This site pairs two chemistries that are hard to satisfy together. One part of the target, a glutaredoxin domain-containing protein from Archaea, offers greasy aromatic side chains, Phe100, Phe101 and Phe104, beside a basic tail of Lys105, Arg106 and Lys107. The other part is mostly polar, with Asn13, Glu15, Asp70, Arg72 and Glu74 around a few nonpolar residues. A binder has to cover the phenylalanines while meeting charges of both signs. Everything below, poses and outcomes alike, was computed from predicted structures; nothing was measured at the bench.

Target sequence: MEEQLAKKLLHENVEFVLFTTRTCPFCPKAKAILHQNSFSWKEFNVAKTRSLYSMVVASTGHKTVPAIYDTRTEEAVFIGGSDDLVELLKSESNPPSKGFFSFFKRK

The binder was a nanobody, numbered here sequentially along its chain.

Starting nanobody sequence: QVQLVESGGGLVQAGGSLRLSCAASGIILRFSPTAWYRQDPGKQRALVARILSGGITEYDDSVKGRFTISRDNAKNTVHLQMNSLKPEDTAVYYCNAYVYRTRTDYWGQGTQVTVSS

A model of the two together, with the target as the first chain:
């Protein structure tokens, strides 16, 4: 089940995958953050993808939207909701103490 | 689980060319900054060329116009075309990729480039 879910999400060839609803109050915040940081992303409407979303709930226990996956590696990693996305991106903005790159450029 | 494997190094006379290749698994190079570094004996690794996830390239001044970094997204490989080689280009060359989520650099094992006069 988790392998089938991961394969489907990774097939989208984007940096983040979101599960949302039309009336979701926090989904615009998540999309705005992704847009502001120039990430590529794909949105699945929960009502149109109920079997896929049921796999998300079963594997994560996360019953709210947005439900967000990081698909930037060959692994689909569940991040959580919009607040978790904010926390992730804040941590990525901190330079590594060792610092071989100017890692703060994304483009 | 992340692996980077360099190839294409060797011995070449000054003025010659080499093409280095780096094959990646466990990481998607299109979504990760990738680079070539060089290491001279007794020195720290130094950046030679970098390609960002959006495709922008950056070069050390000493190689501009002679070296070209490129990425093949379909094959998940990164390359360094090295032209007009000089004896001072002699070094071990390393492929590097950065994973933002874990803030981790990954390195290959290196490939030796030796330029004879």
């Amino acid at each position: 089940m988790e392998e089938q879910l991961a394969k489907k999400l990774l097939h989208e060839n984007v940096e983040f995958v979101l599960f949302t609803t039309r009336t979701c109050p926090f989904c615009p915040k998540a999309k705005a953050i992704l847009h502001q940081n120039s990430f590529s992303w794909k949105e699945f409407n929960v009502a149109k993808t109920r079997s896929l979303y049921s796999m998300v709930v079963a594997s994560t226990g996360h019953k709210t939207v947005p439900a967000i996956y990081d698909t930037r590696t060959e692994e689909a990693v569940f991040i959580g909701g919009s607040d978790d996305l904010v926390e992730l991106l804040k941590s990525e903005s901190n330079p590594p103490s060792k610092g071989f790159f100017s890692f703060f450029k994304r483009k | 689980q992340v692996q980077l494997v360099e190839s294409g190094g060797g011995l070449v006379q000054a003025g010659g060319s080499l093409r280095l290749s780096c094959a990646a698994s466990g990481i998607i190079l299109r979504f990760s900054p990738t680079a070539w570094y060089r290491q001279d004996p007794g020195k720290q690794r130094a950046l030679v060329a970098r390609i960002l996830s959006g495709g922008i390239t950056e070069y050390d001044d000493s190689v501009k116009g002679r070296f070209t970094i490129s990425r093949d997204n379909a094959k998940n490989t990164v390359h360094l075309q090295m032209n007009s080689l000089k004896p001072e280009d002699t070094a071990v060359y390393y492929c590097n990729a950065y994973v933002y989520r874990t803030r981790t650099d990954y390195w290959g094992q290196g490939t030796q480039v030796t330029v004879s006069s």

In the starting design, CDR1 reached the polar side through Ile28, Arg30 and Phe31, CDR2 leaned over the basic tail, and CDR3 ran between them, with Arg101 in a salt bridge to target Asp70. This was the first running best.

L52F and D105T on the binder: predicted binding far down vs. the running best. Leu52, in CDR2, had rested on target Lys105 and Lys107, while Asp105, in CDR3, only grazed Phe101. With Phe52 and Thr105 the model found no placement it could trust. Losing the negative charge of Asp105 may have hurt, but the pair was not separated. The starting design stayed the running best.

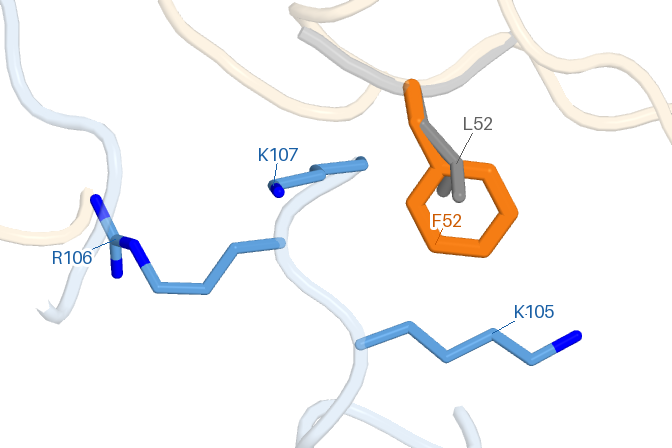
L52F, with the old side chain in gray, the new one in orange and target Lys105, Arg106 and Lys107 in blue, the variant laid onto the earlier design's pose. Only one of the repeated predictions is pictured each time, with dashes for its possible hydrogen bonds; a bond that most other predictions lack is treated as absent in the text.

The predicted binding outcome for Y100F with R103A, with the running best as the point of comparison, was a large loss. Both residues sit in CDR3. Tyr100 had lain against target Glu92 and Arg106 and hydrogen-bonded to the backbone of Lys105; Arg103 had hydrogen-bonded to the backbone of Ser91 and Asn94. The variant's pose was too uncertain to read. Ala103 is small and uncharged, so it could not replace the arginine's reach, a likely contributor. The starting design was kept.

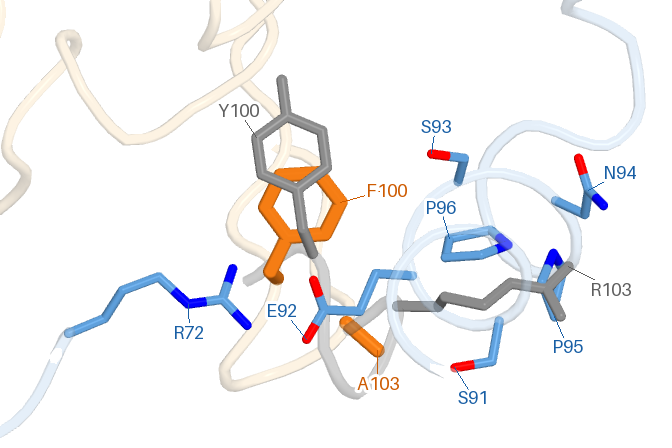
Y100F and R103A, with target residues from Arg72 and Ser91 to Pro96.

Predicted binding with F31Y and L52M worsened by a wide margin. In CDR1, Phe31 had sat among target Asn13, Val14, Glu15 and Arg72; Leu52 had its place over the two lysines. Neither new side chain could be placed reliably. Tyrosine adds a polar hydroxyl to an otherwise similar ring, which may have suited that spot less well, though Met52 could equally be responsible. The running best did not change.

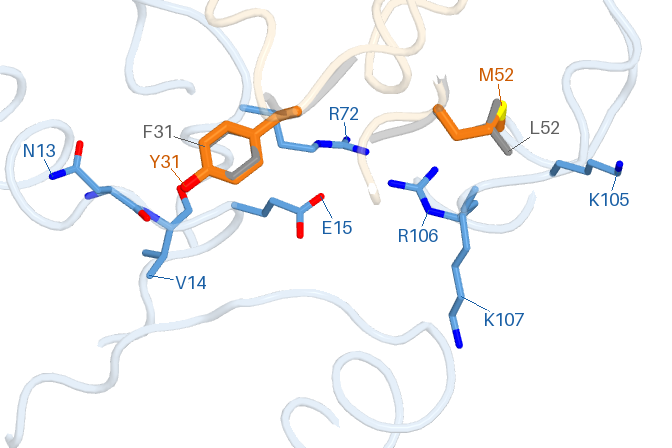
F31Y and L52M, laid onto the earlier design's pose, with target Asn13, Val14, Glu15, Arg72 and the Lys105 to Lys107 stretch.

According to the prediction, the F31E, S53P variant bound the target far worse than the running best. Phe31 was again the CDR1 residue beside Val14 and Arg72, and Ser53, in CDR2, had hydrogen-bonded to the backbone of target Arg106. No dependable pose emerged for the variant. Glu31 exchanged an aromatic ring for a negative charge near target Glu15, a plausible source of repulsion. The starting design carried on.

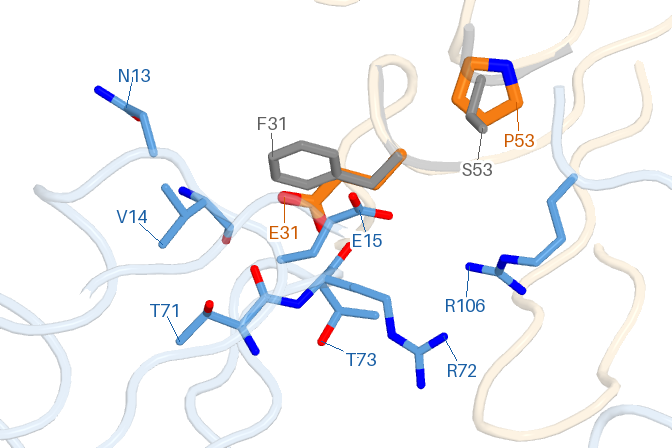
F31E and S53P, laid onto the earlier design's pose, with target Asn13, Val14, Glu15, Thr71, Arg72, Thr73 and Arg106.

Taken together, I28P and Y100F appeared to disfavor binding strongly in the prediction. Ile28, in CDR1, had covered target Arg72, Thr73 and Glu74, while Tyr100 held its CDR3 place by Glu92 and Arg106. The model lost confidence in both positions. Proline has less nonpolar surface than isoleucine, which may have cost cover over Thr73, but Phe100 came with it and the blame cannot be divided. The running best stood.

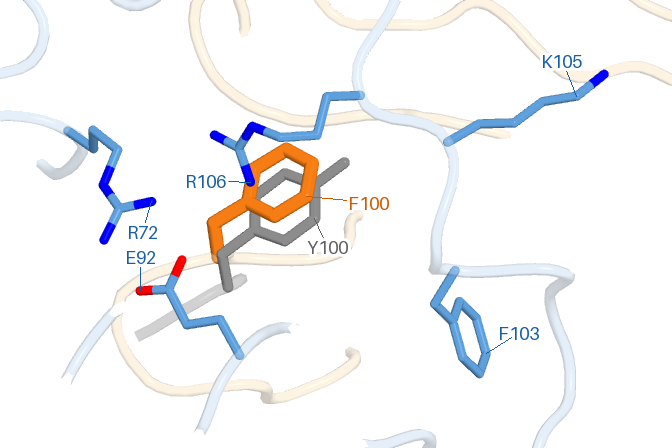
Y100F, laid onto the earlier design's pose, with target Arg72, Glu92, Phe103, Lys105 and Arg106.

Y100F and R101P on the binder: predicted binding far down vs. the running best. Arg101, in CDR3, had made the salt bridge with target Asp70, lain against Val77 and Leu88, and hydrogen-bonded through its backbone to Glu92. Tyr100 was its neighbor over Glu92 and Arg106. The variant could not be placed with confidence. Proline has no charge to offer Asp70, the most direct inference, although Phe100 was present too. The starting design remained in place.

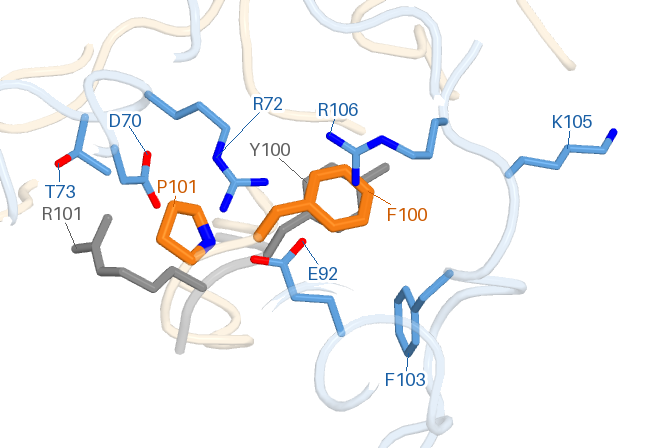
Y100F and R101P, laid onto the earlier design's pose, with target Asp70, Arg72, Thr73, Glu92, Phe103, Lys105 and Arg106.

The predicted binding outcome for L52D with N96T, with the running best as the point of comparison, was a gain. Leu52 gave up its contact with Lys105 and Lys107, and Asp52 made no lasting one of its own. In CDR3, Asn96 had only brushed Phe101, and Thr96 did not hold a contact either. Elsewhere, framework Tyr37 came to rest on target Phe100, while the hydrogen bonds of Ser53 and Tyr100 and the Ile56 contact with Lys107 disappeared. An acid near a basic tail is favorable in charge, but these contacts do not prove that this drove the gain. Both substitutions were carried forward in the new running best.

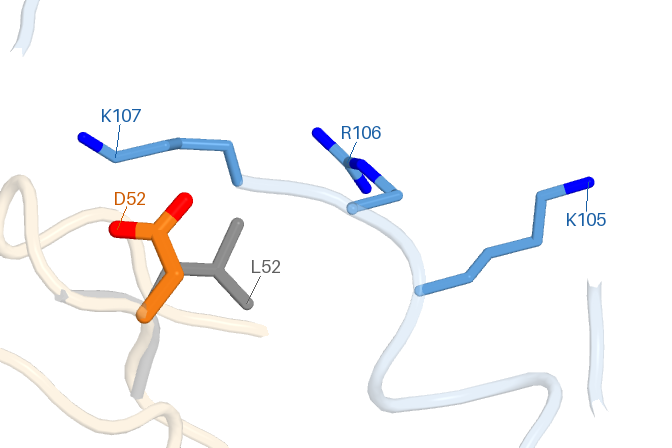
L52D, with target Lys105, Arg106 and Lys107.

Predicted binding with I28Y and R30N worsened. Tyr28 still touched target Thr73 and Glu74 but no longer covered Arg72. Arg30, also in CDR1, had hydrogen-bonded to the backbone of target Asn13, and Asn30 held no lasting contact. Asparagine is shorter and uncharged, so lost reach is a reasonable inference, with Tyr28 a possible partner in the loss. The running best kept Ile28 and Arg30.

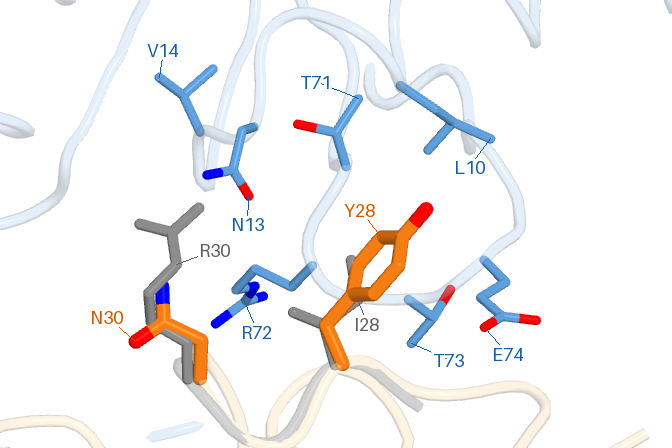
I28Y and R30N, with target Leu10, Asn13, Val14 and the Thr71 to Glu74 stretch.

According to the prediction, the P33G, R103E variant bound the target far worse than the running best. Pro33, in CDR1, had rested on target Phe104, and Arg103, in CDR3, had hydrogen-bonded to the backbone of Asn94 and Pro95. The model offered no trustworthy position for the new residues. Glu103 reversed the charge next to target Glu92, which may have repelled it, while Gly33 removed nonpolar surface in the same design. Neither was carried forward.

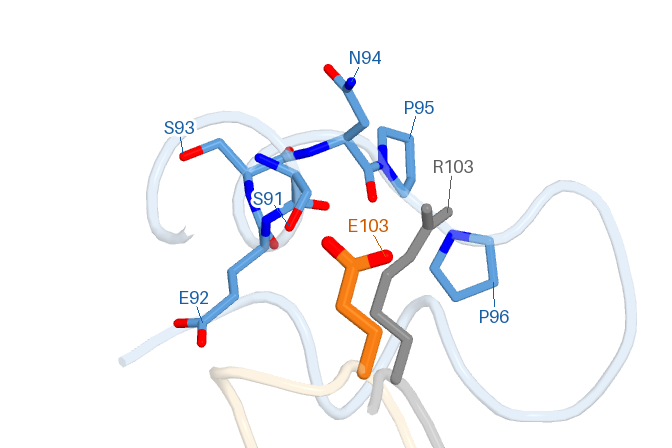
R103E, laid onto the earlier design's pose, with target residues Ser91 to Pro96.

Taken together, I28L and R30T appeared to disfavor binding strongly in the prediction. Leu28 lost the isoleucine's contacts with target Arg72, Thr73 and Glu74, and Thr30 lost the hydrogen bond to the backbone of Asn13. The backbone bond between Gly26 and Glu74 and the contact of Val99 with Thr73 went as well. Threonine is too short to stand in for arginine, a probable factor, but the whole CDR1 edge had come away. The running best was unchanged.

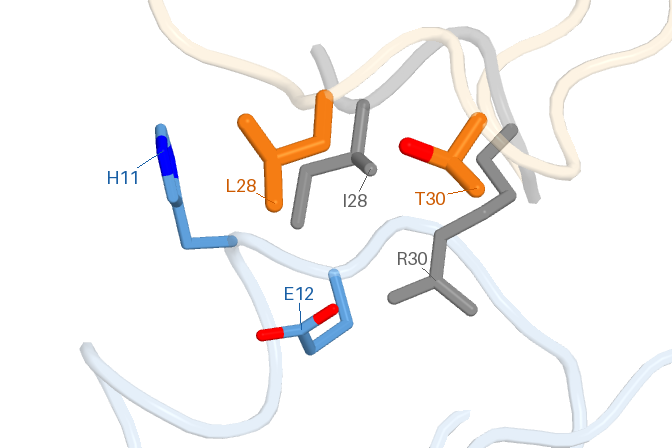
I28L and R30T, the old binder laid onto the new pose, with target His11 and Glu12.

I28W and F31K on the binder: predicted binding far down vs. the running best. Ile28 had covered Arg72, Thr73 and Glu74, and Phe31 had lain beside Val14, Glu15 and Arg72. With both CDR1 residues changed, the pose could not be resolved. Lys31 would bring a positive charge close to target Arg72, a likely mismatch, though the bulk of Trp28 was not tested apart from it. The running best held its place.

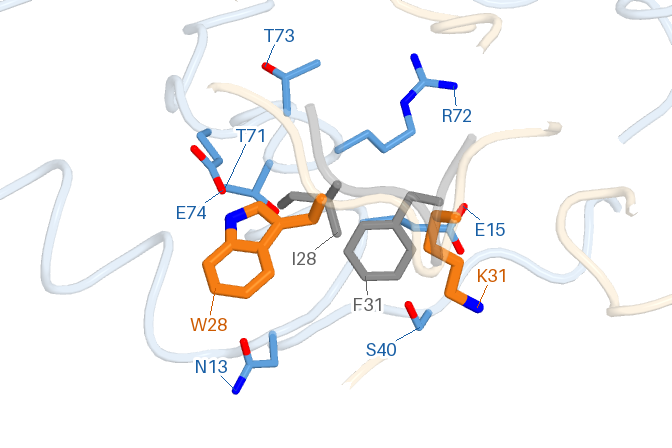
I28W and F31K, laid onto the earlier design's pose, with target Asn13, Glu15, Ser40 and the Thr71 to Glu74 stretch.

The predicted binding outcome for A35F with S53T, with the running best as the point of comparison, was a loss. Ala35, in CDR1, had no lasting target contact, whereas Phe35 settled against target Phe104. Position 53, in CDR2, was without a stable contact before and after. A new aromatic contact therefore did not bring a predicted gain; the much larger side chain may have carried a cost that the contacts do not show. Ala35 and Ser53 stayed.

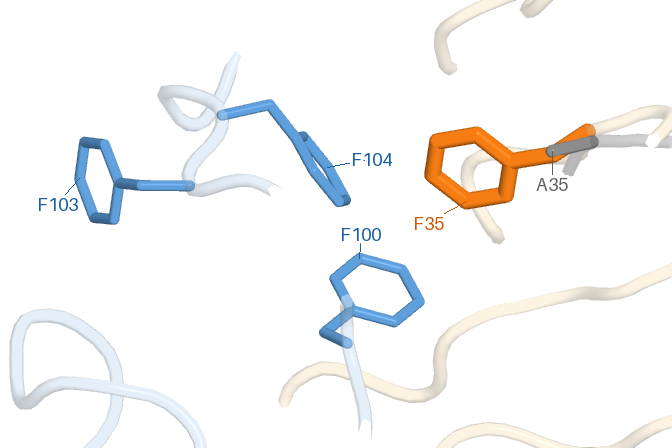
A35F, with target Phe100, Phe103 and Phe104.

Predicted binding with S32L and T96N worsened by a wide margin. Ser32, in CDR1, had just met target Arg72, and Thr96 had no settled contact. The variant gave no reliable pose. Leucine replaced a small polar residue with a larger greasy one near a charged arginine, which may have been unfavorable. T96N restored the starting residue, but now in a different background, so its share is unclear. Thr96 was retained.

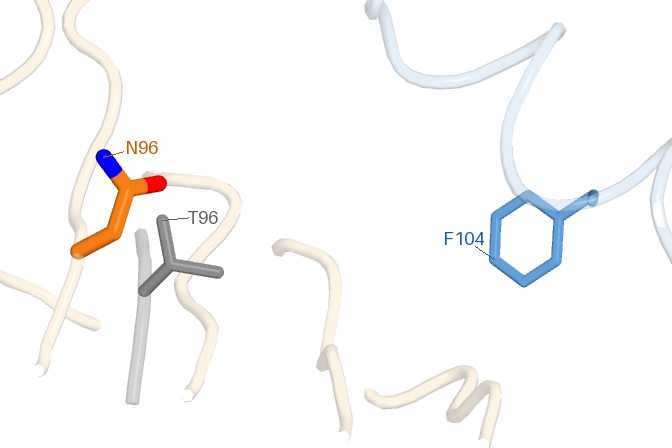
T96N, with target Phe104.

According to the prediction, the I27L, Y98P variant bound the target better than the running best. In CDR1, Leu27 skimmed Glu74 just as Ile27 had. In CDR3, Pro98 kept the contact with target Phe101 that Tyr98 had made. Proline is smaller but still nonpolar, which fits the retained contact; the contacts do not explain the gain, nor which substitution produced it. Both joined Asp52 and Thr96 in the new running best.

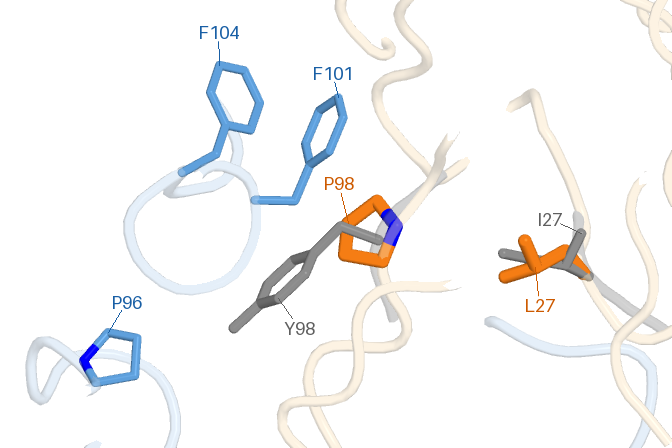
I27L and Y98P, with target Pro96, Phe101 and Phe104.

Taken together, A97W and Y100I appeared to disfavor binding strongly in the prediction. Ala97, in CDR3, had no lasting contact, while Tyr100 now lay against target Glu92, Phe104 and Arg106. Neither replacement could be positioned with confidence. Isoleucine lacks the aromatic ring that faced Phe104, a reasonable explanation, but the large Trp97 arrived with it. The running best was kept.

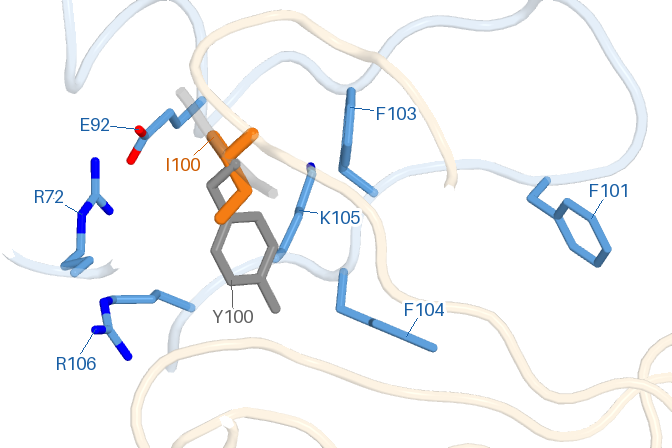
Y100I, with target Arg72, Glu92, Phe101, Phe103, Phe104, Lys105 and Arg106.

R30T and R50Y on the binder: predicted binding far down vs. the running best. Thr30 again lost the hydrogen bond to the backbone of Asn13. Arg50, in CDR2, had rested on target Phe104; Tyr50 instead hydrogen-bonded to the backbone of Lys98 and met Lys98, Phe100 and Phe103. The whole binder had shifted, so those new contacts belonged to another pose. Loss of the long, charged Arg30 may have loosened the original one. Neither substitution was kept.

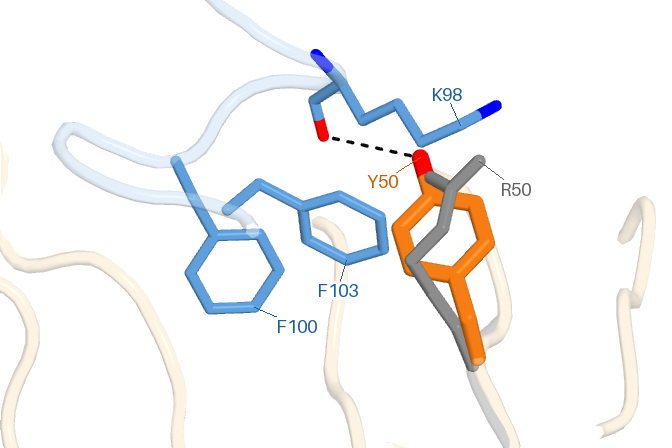
R50Y, the old binder laid onto the new pose, with target Lys98, Phe100 and Phe103.

The predicted binding outcome for R50Y with Y100W, with the running best as the point of comparison, was a wash. Tyr50 kept the arginine's contact with target Phe104. Trp100 kept Glu92, Phe104 and Arg106 and added Phe101 and Lys105. Tryptophan is also a large aromatic, which probably explains why the position tolerated it, yet the wider contact brought no predicted gain. With nothing to choose between them, the running best retained Arg50 and Tyr100.

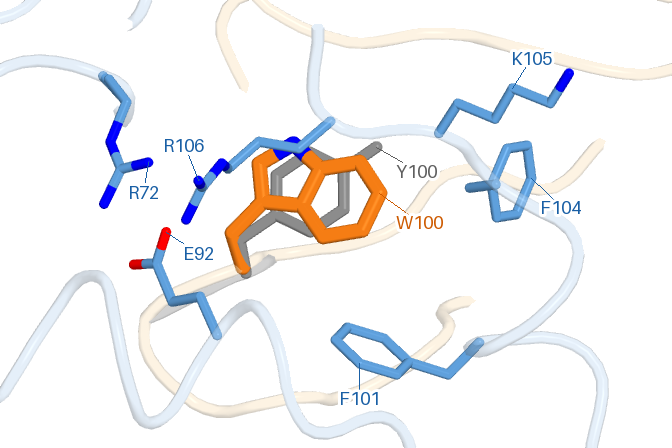
Y100W, with target Arg72, Glu92, Phe101, Phe104, Lys105 and Arg106.

Predicted binding with I28V and D105Y worsened by a wide margin. Ile28 had its usual cover over Arg72, Thr73 and Glu74, and Asp105, late in CDR3, lay against Phe101. The variant's pose was unresolved. Tyr105 removed a negative charge and added bulk, which may have disturbed this spot, but Val28, slightly smaller than isoleucine, was changed as well. The running best did not move.

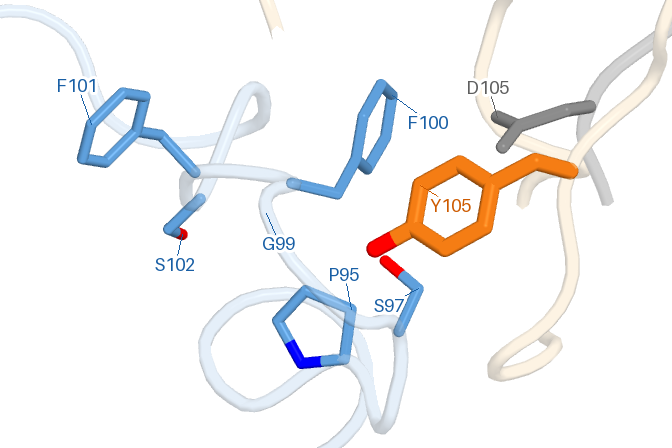
D105Y, with target Pro95, Ser97 and the Gly99 to Ser102 stretch.

According to the prediction, the Y100E, R101L variant bound the target far worse than the running best. Tyr100 had touched Glu92, Phe104 and Arg106; Arg101 had held its salt bridge to Asp70, along with Val77, Leu88, Thr73 and Glu92. The model could not place either new residue reliably. Leucine cannot pair with Asp70's charge, and that is the plainest inference, while Glu100 may have added to the loss. The running best was again retained.

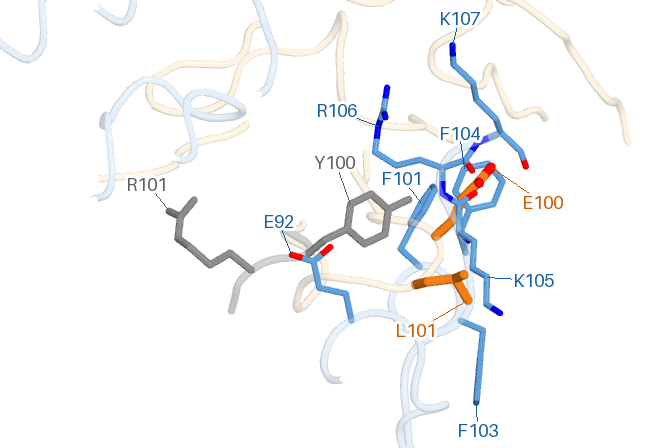
Y100E and R101L, laid onto the earlier design's pose, with target Glu92, Phe101, Phe103, Phe104, Lys105, Arg106 and Lys107.

The overall best was therefore the design carrying L52D, N96T, I27L and Y98P, predicted to bind better than the start.

Best nanobody sequence: QVQLVESGGGLVQAGGSLRLSCAASGLILRFSPTAWYRQDPGKQRALVARIDSGGITEYDDSVKGRFTISRDNAKNTVHLQMNSLKPEDTAVYYCTAPVYRTRTDYWGQGTQVTVSS

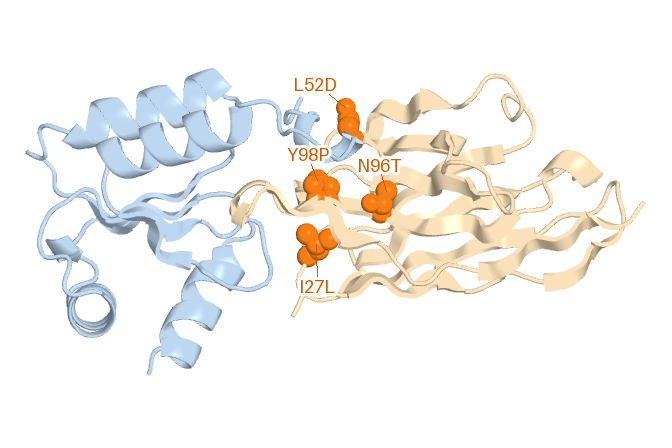
The whole final complex, with the target in pale blue, the binder in pale orange and the side chains that differ from the start as orange spheres.

The predictions favor a binder that keeps arginine at 101, where its charge meets target Asp70; proline and leucine there both accompanied large losses. They also favor arginine at 103, near the backbone of Ser91 and Asn94, and at 30, near Asn13. Position 100 seems to want a large aromatic: tryptophan was tolerated beside R50Y, while isoleucine and glutamate fared badly in their pairs. Phenylalanine did too, so aromaticity alone may not be enough.

In CDR1, the predictions favor isoleucine at 28 and phenylalanine at 31, since every replacement came with a loss, though always alongside another change. Asp105 deserves the same caution. Near the basic tail, aspartate at 52 was part of a gain, whereas phenylalanine and methionine were part of losses. Pro98 keeps a nonpolar contact with Phe101, but its benefit cannot be separated from that of Leu27. What to avoid is reversing or removing the arginine charges, placing charge at position 31, and assuming that more aromatic contact means better binding: neither Phe35 nor Trp100 came with a predicted gain.